The target was an acyl-CoA thioester hydrolase, an enzyme that cleaves acyl-CoA thioesters. Its site was an exposed strand edge flanked by a helix and loops.

Target sequence: MKNKTFSQSKEKQPDIKSDKPSNTDSFRYKFQIETRFADFDMMGHVNNVTYFTYLEIARTKYWSHAISWDWEKTGVVVAQASMDYINPIFIKDKISIYVRTSRIGNSSFDLDYIIVKHLGDTEQICSRGKTVCVAFDYATQKAISIPEAEKNQMIQYEQL

Starting minibinder: MKRIVFPFDFGGRRYTVEVPVDRDEDAEYHSSLSFDYARNILTIRLPDREIVFDPNRGIIEDFR

Here is the predicted structure of the unmutated complex.
Amino acid sequence: MKNKTFSQSKEKQPDIKSDKPSNTDSFRYKFQIETRFADFDMMGHVNNVTYFTYLEIARTKYWSHAISWDWEKTGVVVAQASMDYINPIFIKDKISIYVRTSRIGNSSFDLDYIIVKHLGDTEQICSRGKTVCVAFDYATQKAISIPEAEKNQMIQYEQL
Amino acid sequence: MKRIVFPFDFGGRRYTVEVPVDRDEDAEYHSSLSFDYARNILTIRLPDREIVFDPNRGIIEDFR
């Protein structure tokens, strides 16, 4: 005498997505980057690969600030990373990076980044970055659904 | 004669991709890099050129 009401099937939910950024107006998190001597090539510009290191530092800080991600339960891997190079960064420049979550899917979520240099009271865009991040179980080496707590924190922080 | 240099790791080995560019200053700051780690593909977009690189096959597309 067992009533089987419904078996839950896995359904694909629509992604939560923000418009593509053209400026920093839609960002709520800003982090000032401390450059290091090793960041610069012999021409005095930040190496193009080093920009991705700035993304990694900034997203770690962003997650600590906006989202209490439980790293002992759930890993994250970067599945895709991209960088648009717009203006050089010189050794004397003071730079900051803006970070936001711009898309939330089932297992993946996108972060947008804008790196700026400070010019007195204004900012100049130096680059735009994006990473596609995937919630991941390191033991099984498989993508997993974003845990509801972390997903809701991203939604609440970004006001999605 | 400028080269854009992209080190990356694949299968436990370190690779370096060097892309010669026709115009030194303009190419670097009108360019983009995209890594697709699942497909293991690097896409390099320049103002008048797009290069798709796979470390197992080399350059698989080079559009001008």

The binder's third strand paired with the target strand running from Val78 to Tyr85, while its first strand lay against target Asn48 and Val49. Every verdict on binding came from a predicted interface, and the structures too were computed, not measured. Each mutant was made from and compared with the template, the best design so far.

## Mutant 1

I4M with Y37T was predicted to bind far more weakly. Binder Tyr37 had covered target Val78, Ala79 and Gln80, whereas Ile4 only grazed target Asn48. Losing the ring was the likelier cause, but the mutant could not be placed reliably.

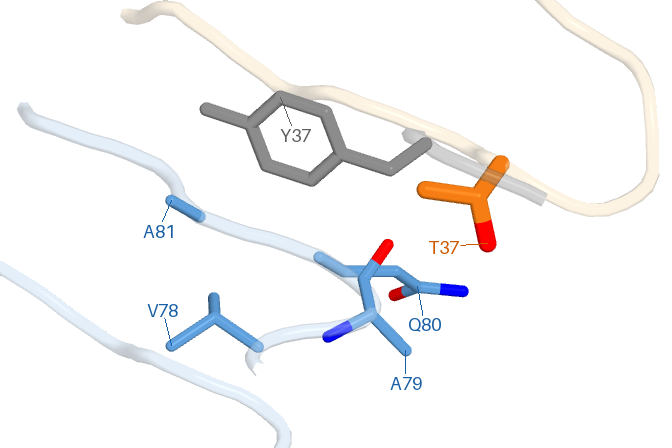
Y37T overlaid on the template pose by target Val78 to Ala81, with the old side chain gray, the new orange and target residues blue. Each close-up shows one of several predicted models, with close polar atoms joined by dashes; the text counts only contacts that most of the models share.

## Mutant 2

E28H and F35H were expected to reduce affinity. Binder Glu28 had scarcely reached target Tyr85, while Phe35 rested on target Phe52. Polar histidine may have suited that greasy spot poorly, though the new pose was uncertain.

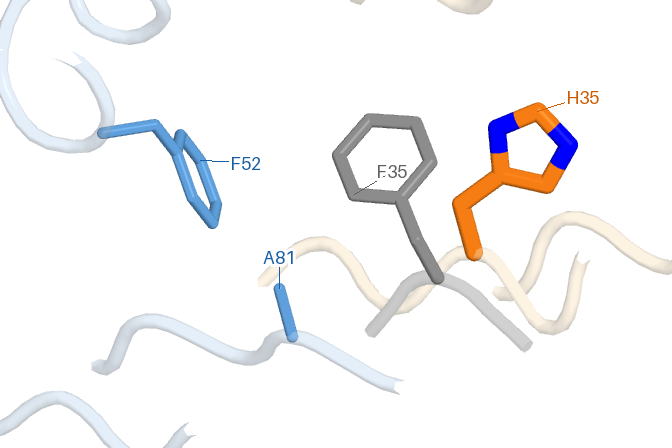
F35H overlaid on the template pose near target Phe52 and Ala81.

## Mutant 3

L33S with F35I was predicted to be harmless. Both positions lost target Phe52 but kept their backbone pairing, and binder Ser33 hydrogen-bonded to target Tyr85. The pose shifted, adding contacts with target Asn48 and Ser82 that perhaps compensated.

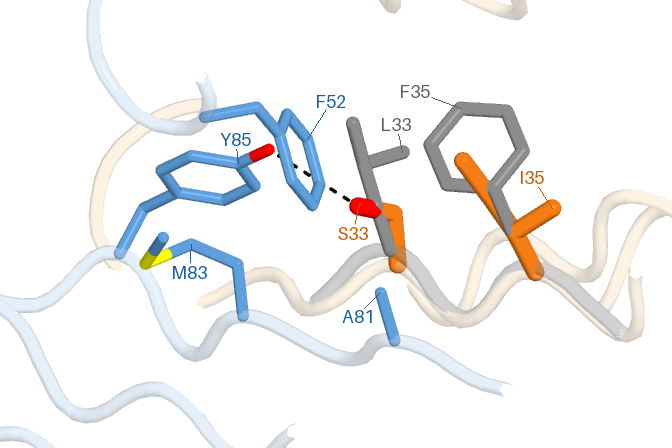
L33S and F35I with target Phe52, Ala81, Met83 and Tyr85.

## Mutant 4

Y29F and L33T were computed to be neutral. Without its hydroxyl, binder Phe29 lost the hydrogen bond to target His45 but still lay against it. Thr33 traded target Phe52 for a hydrogen bond to target Tyr85, so the changes may have cancelled.

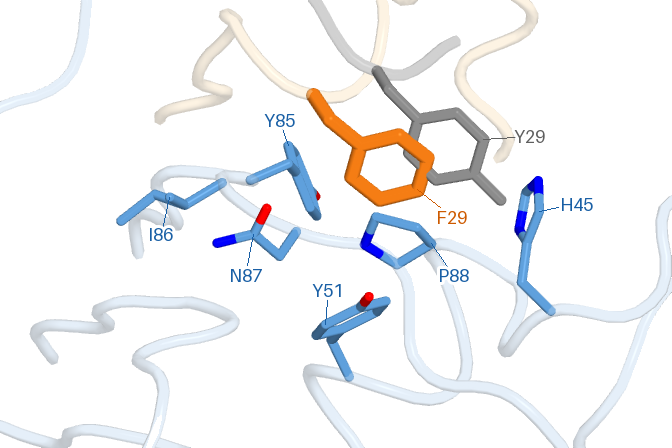
Y29F among target His45, Tyr51 and Tyr85 to Pro88.

## Mutant 5

The P7H, S34T mutant was expected to be a stronger binder and became the template. Binder His7 touched target Val49 less than proline had, but Thr34 settled against target Gln80 and Ser82, where serine had made little contact. Threonine's methyl and strand preference plausibly helped, although neither mutation was tested alone.

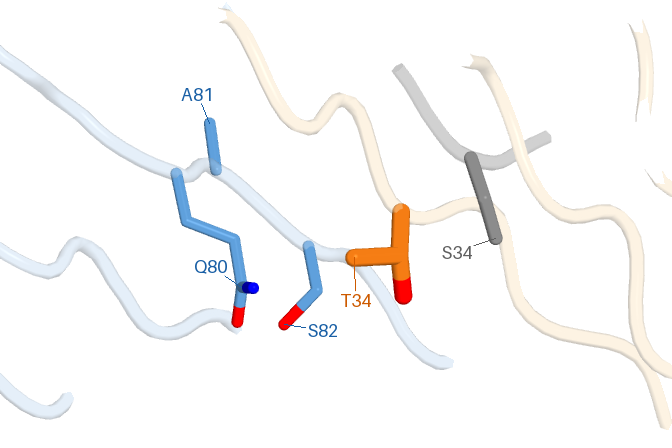
S34T beside target Gln80, Ala81 and Ser82.

## Mutant 6

T34I with P47E left predicted affinity about unchanged. Binder Ile34 kept target Gln80 and Ser82, suggesting that threonine's hydroxyl was dispensable. Glu47 gave up proline's contact with target Asp15, while binder Ser32 gained a hydrogen bond to target Asp84.

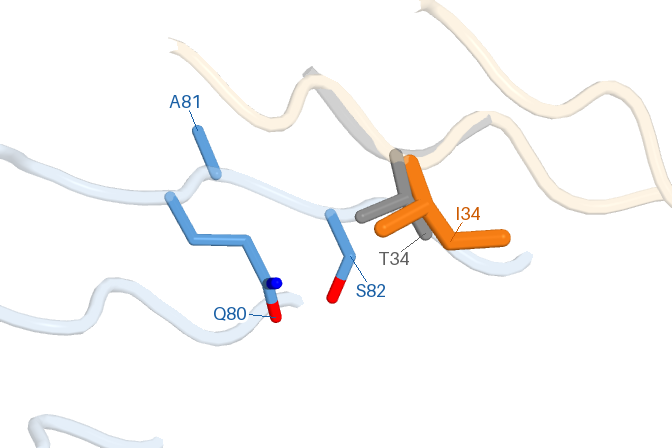
T34I beside target Gln80, Ala81 and Ser82.

## Mutant 7

F35Q and D36F were computed to be highly unfavorable. Binder Asp36 had been peripheral, while Phe35 met target Phe52 and paired with target Ala81. A polar amide there may have been costly, but no trustworthy pose emerged to confirm it.

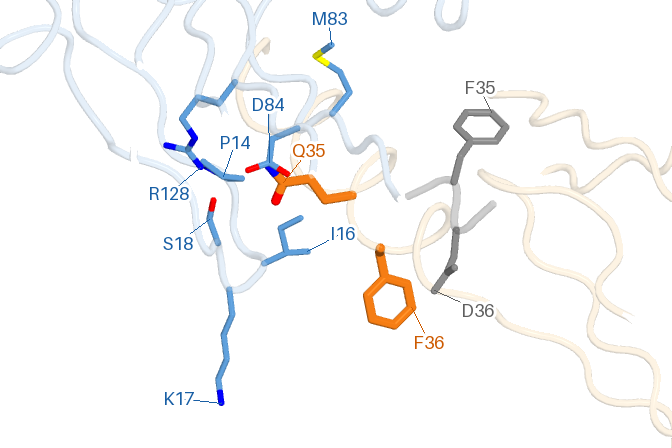
F35Q and D36F overlaid on the template pose, with target residues including Lys17, Met83, Asp84 and Arg128.

## Mutant 8

F35Y with Y37L was predicted to bind more weakly. Backbone pairing survived, but binder Tyr35 lost target Phe52, Leu37 no longer reached target Val78, and Leu33 came off target Tyr85. Thinner hydrophobic packing probably explained the decline.

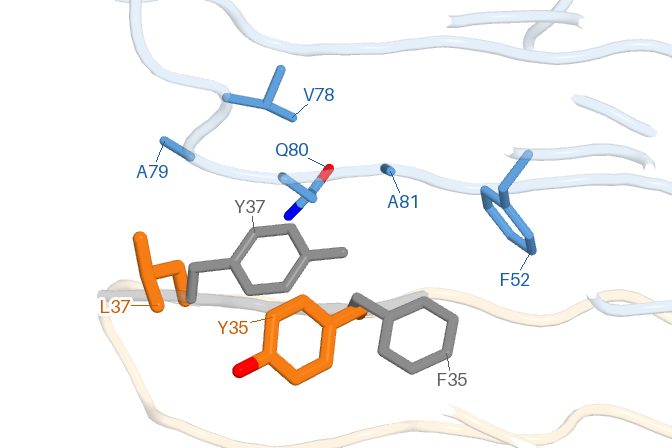
F35Y and Y37L with target Phe52 and Val78 to Ala81.

## Mutant 9

E28I and L33T were expected to enhance affinity, and both were carried forward. Binder Thr33 again gave up target Phe52 and hydrogen-bonded to target Tyr85, this time with Tyr29 intact. Ile28 only brushed that target tyrosine, so contacts revealed little about its share.

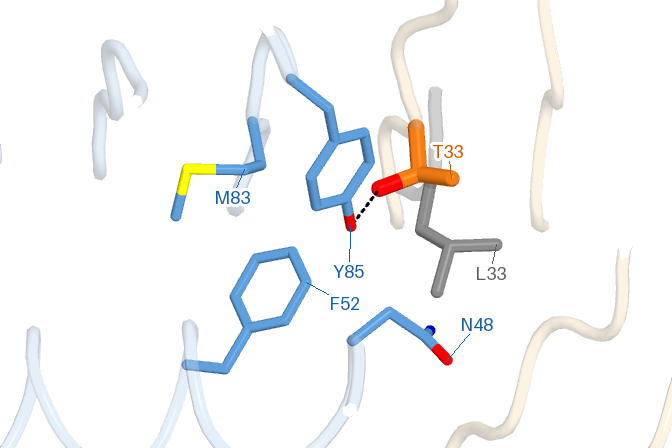
L33T with target Asn48, Phe52, Met83 and Tyr85.

## Mutant 10

D22Y with F35H was predicted to be harmful. Binder Tyr22 found target Met1, and His35 touched target Phe52, which Phe35 no longer did in this template. However, the pose moved, and binder Tyr29 lost its hold on target His45, Tyr85 and Ile86, possibly outweighing those gains.

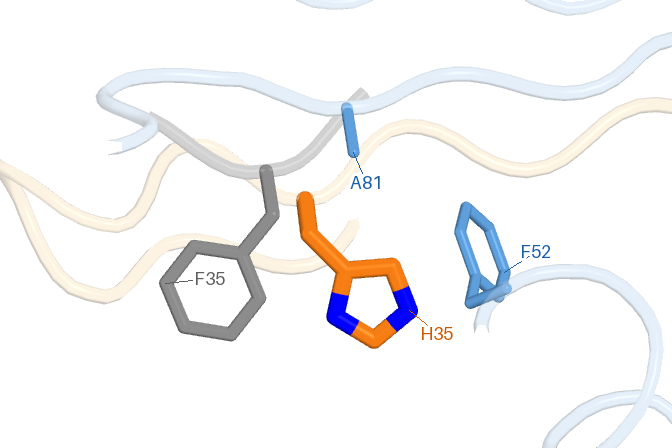
F35H near target Phe52 and Ala81.

## Mutant 11

The F35I, L42A mutant was predicted to bind more tightly and took over as template. Binder Ile35 restored packing against target Phe52, and Tyr29 gained contact with target His45. Isoleucine's branched, nonpolar side chain suits a strand, though position 42, off the interface, could have contributed indirectly.

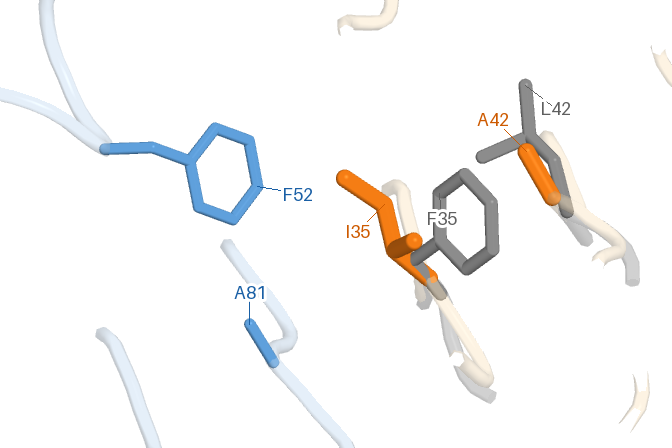
F35I and L42A, with target Phe52 and Ala81.

## Mutant 12

D9Y and R14L were predicted to be harmless. Binder Tyr9 moved onto target Val49 as Leu14 largely withdrew from it, apparently exchanging one cover for another.

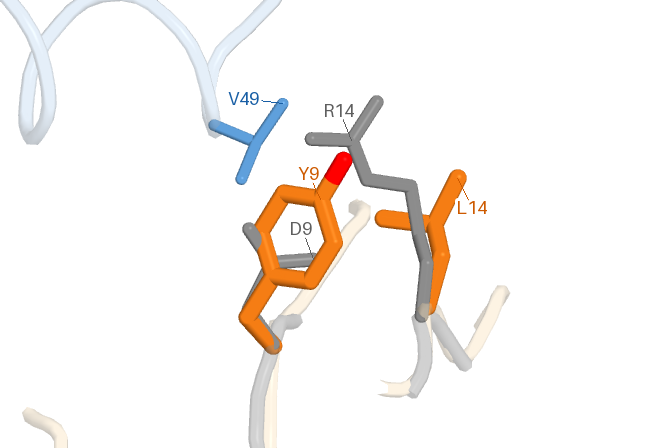
D9Y and R14L around target Val49.

## Mutant 13

Y29M with I35L was expected to give a weaker binder. Binder Met29 retained target Tyr85 to Pro88 but lost target His45, hydrogen bond included. Leu35 kept isoleucine's contacts, which pointed toward the missing tyrosine without clearing leucine.

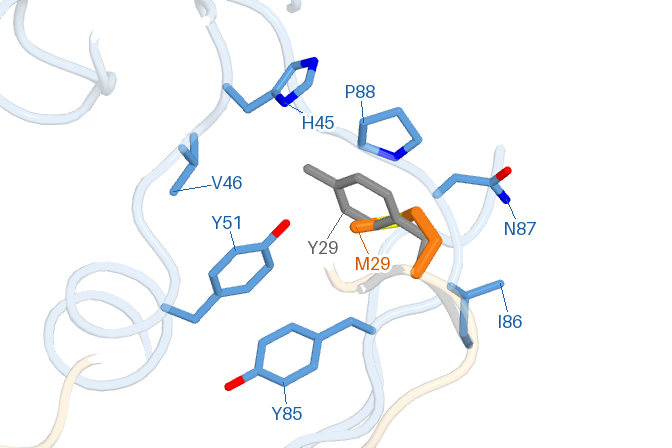
Y29M among target His45, Val46, Tyr51 and Tyr85 to Pro88.

## Mutant 14

F6K and E25W were expected to reduce affinity sharply. Binder Lys6 left target Asn48 for a salt bridge with target Asp41, and Trp25 engaged target Met43 and His45. Meanwhile binder His7 lost target Asn48 and Val49, and Arg14 also left that valine. The new contacts seemingly could not replace this patch.

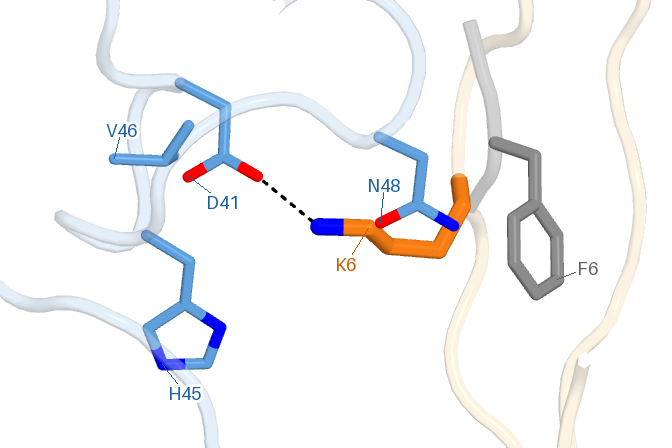
F6K, with the old binder overlaid on the new pose, near target Asp41, His45, Val46 and Asn48.

## Mutant 15

I28T with T34A was computed to be strongly unfavorable. Neither new residue held a steady target contact, so position 34 lost target Gln80 and Ser82. The pose shifted, parting binder Phe6 from target Asn48 and binder Tyr29 from target His45. Alanine was perhaps too small to brace the strand.

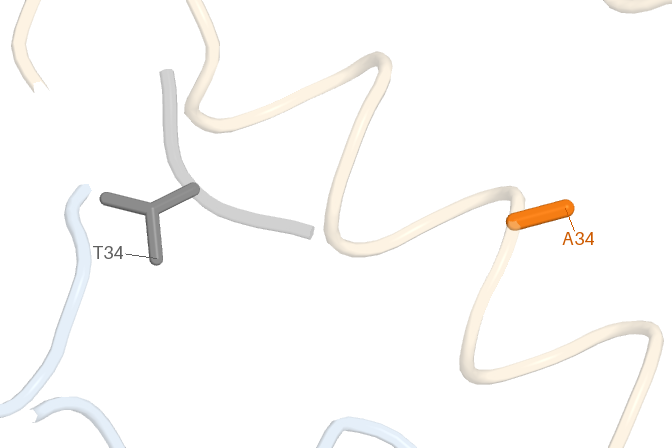
T34A, with the old binder overlaid on the new pose and no target residue close enough to draw.

## Mutant 16

The S31F, S32F mutant was predicted to bind much more weakly. The rings added packing along target Ser82 to Tyr85, yet binder Tyr29 lost its hydrogen bond to target His45. Crowding was conceivable, but the contacts did not account for so large a drop.

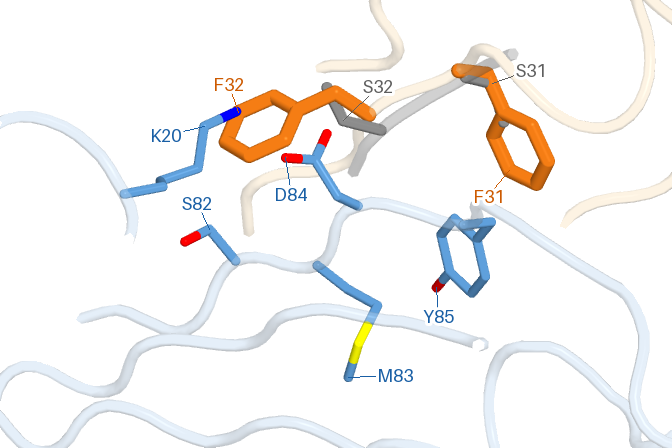
S31F and S32F with target Lys20 and Ser82 to Tyr85.

## Mutant 17

R14F with Y37E was predicted to be very harmful. Binder Phe14 abandoned target Val49, and Glu37 kept target Ala79 but lost target Val78. Both valines thus lost a partner, and a carboxylate was presumably a poor substitute for the ring.

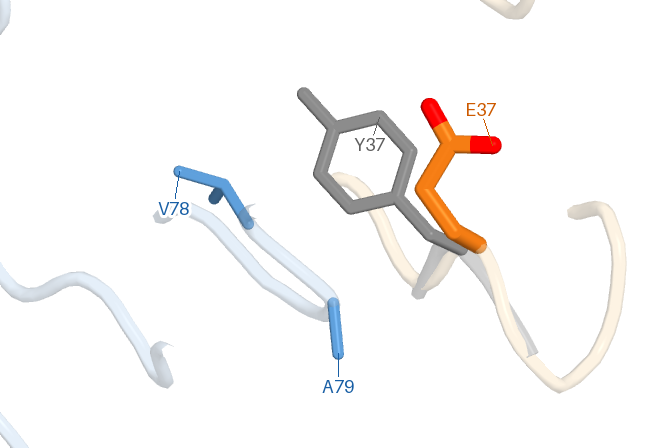
Y37E, with the old binder overlaid on the new pose, by target Val78 and Ala79.

## Mutant 18

V5L and I35V were computed to be neutral. Binder position 5 stayed marginal, and the shorter Val35 lost target Phe52. The pose shifted and binder Phe6 left target Asn48, so neither contact appeared indispensable.

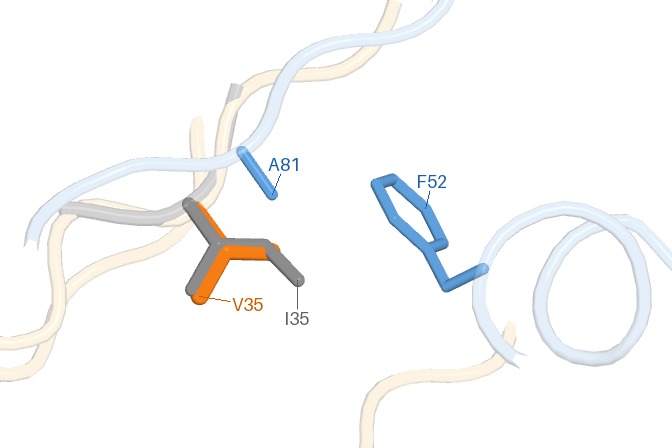
I35V near target Phe52 and Ala81.

## What the target wanted

Mutant 11 was the best overall, carrying P7H, E28I, L33T, S34T, F35I and L42A. It had a confidently modelled interface and was predicted to bind far more tightly than the starting design.

Final sequence: MKRIVFHFDFGGRRYTVEVPVDRDEDAIYHSSTTIDYARNIATIRLPDREIVFDPNRGIIEDFR

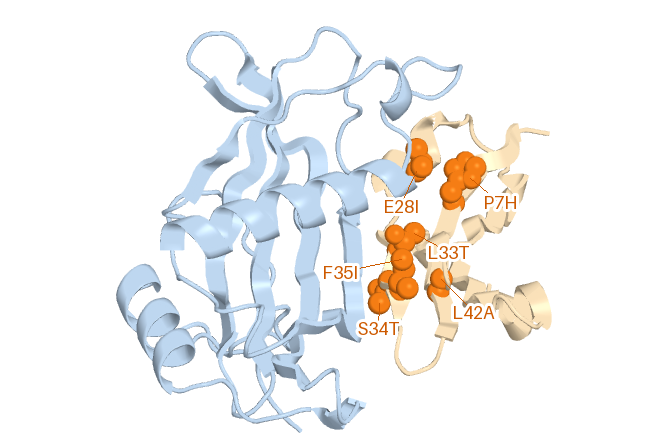
The final complex, with the target pale blue, the binder pale orange and the changed side chains as orange spheres.

The predictions favored a strand paired through binder positions 31, 33, 35 and 37 with the backbone of target Tyr85, Met83, Ala81 and Ala79. Along it they preferred compact, beta-branched side chains: threonine at 33 to hydrogen-bond with target Tyr85, threonine or isoleucine at 34 against target Gln80 and Ser82, and isoleucine, or possibly valine, at 35 near target Phe52.

They also favored aromatic residues at both ends, with binder Tyr29 against target His45 and Tyr85 to Pro88, and binder Tyr37 over target Val78 and Ala79. Binder Phe6, His7 and Arg14 covered the helical patch at target Asn48 and Val49.

The predictions disfavored mutants with polar residues at binder position 35, replacements for Tyr37, methionine at 29, alanine at 34, lysine at 6, or bulky rings at 31 and 32, even where contacts were added. Because the mutations came in pairs, each of these preferences remained an inference.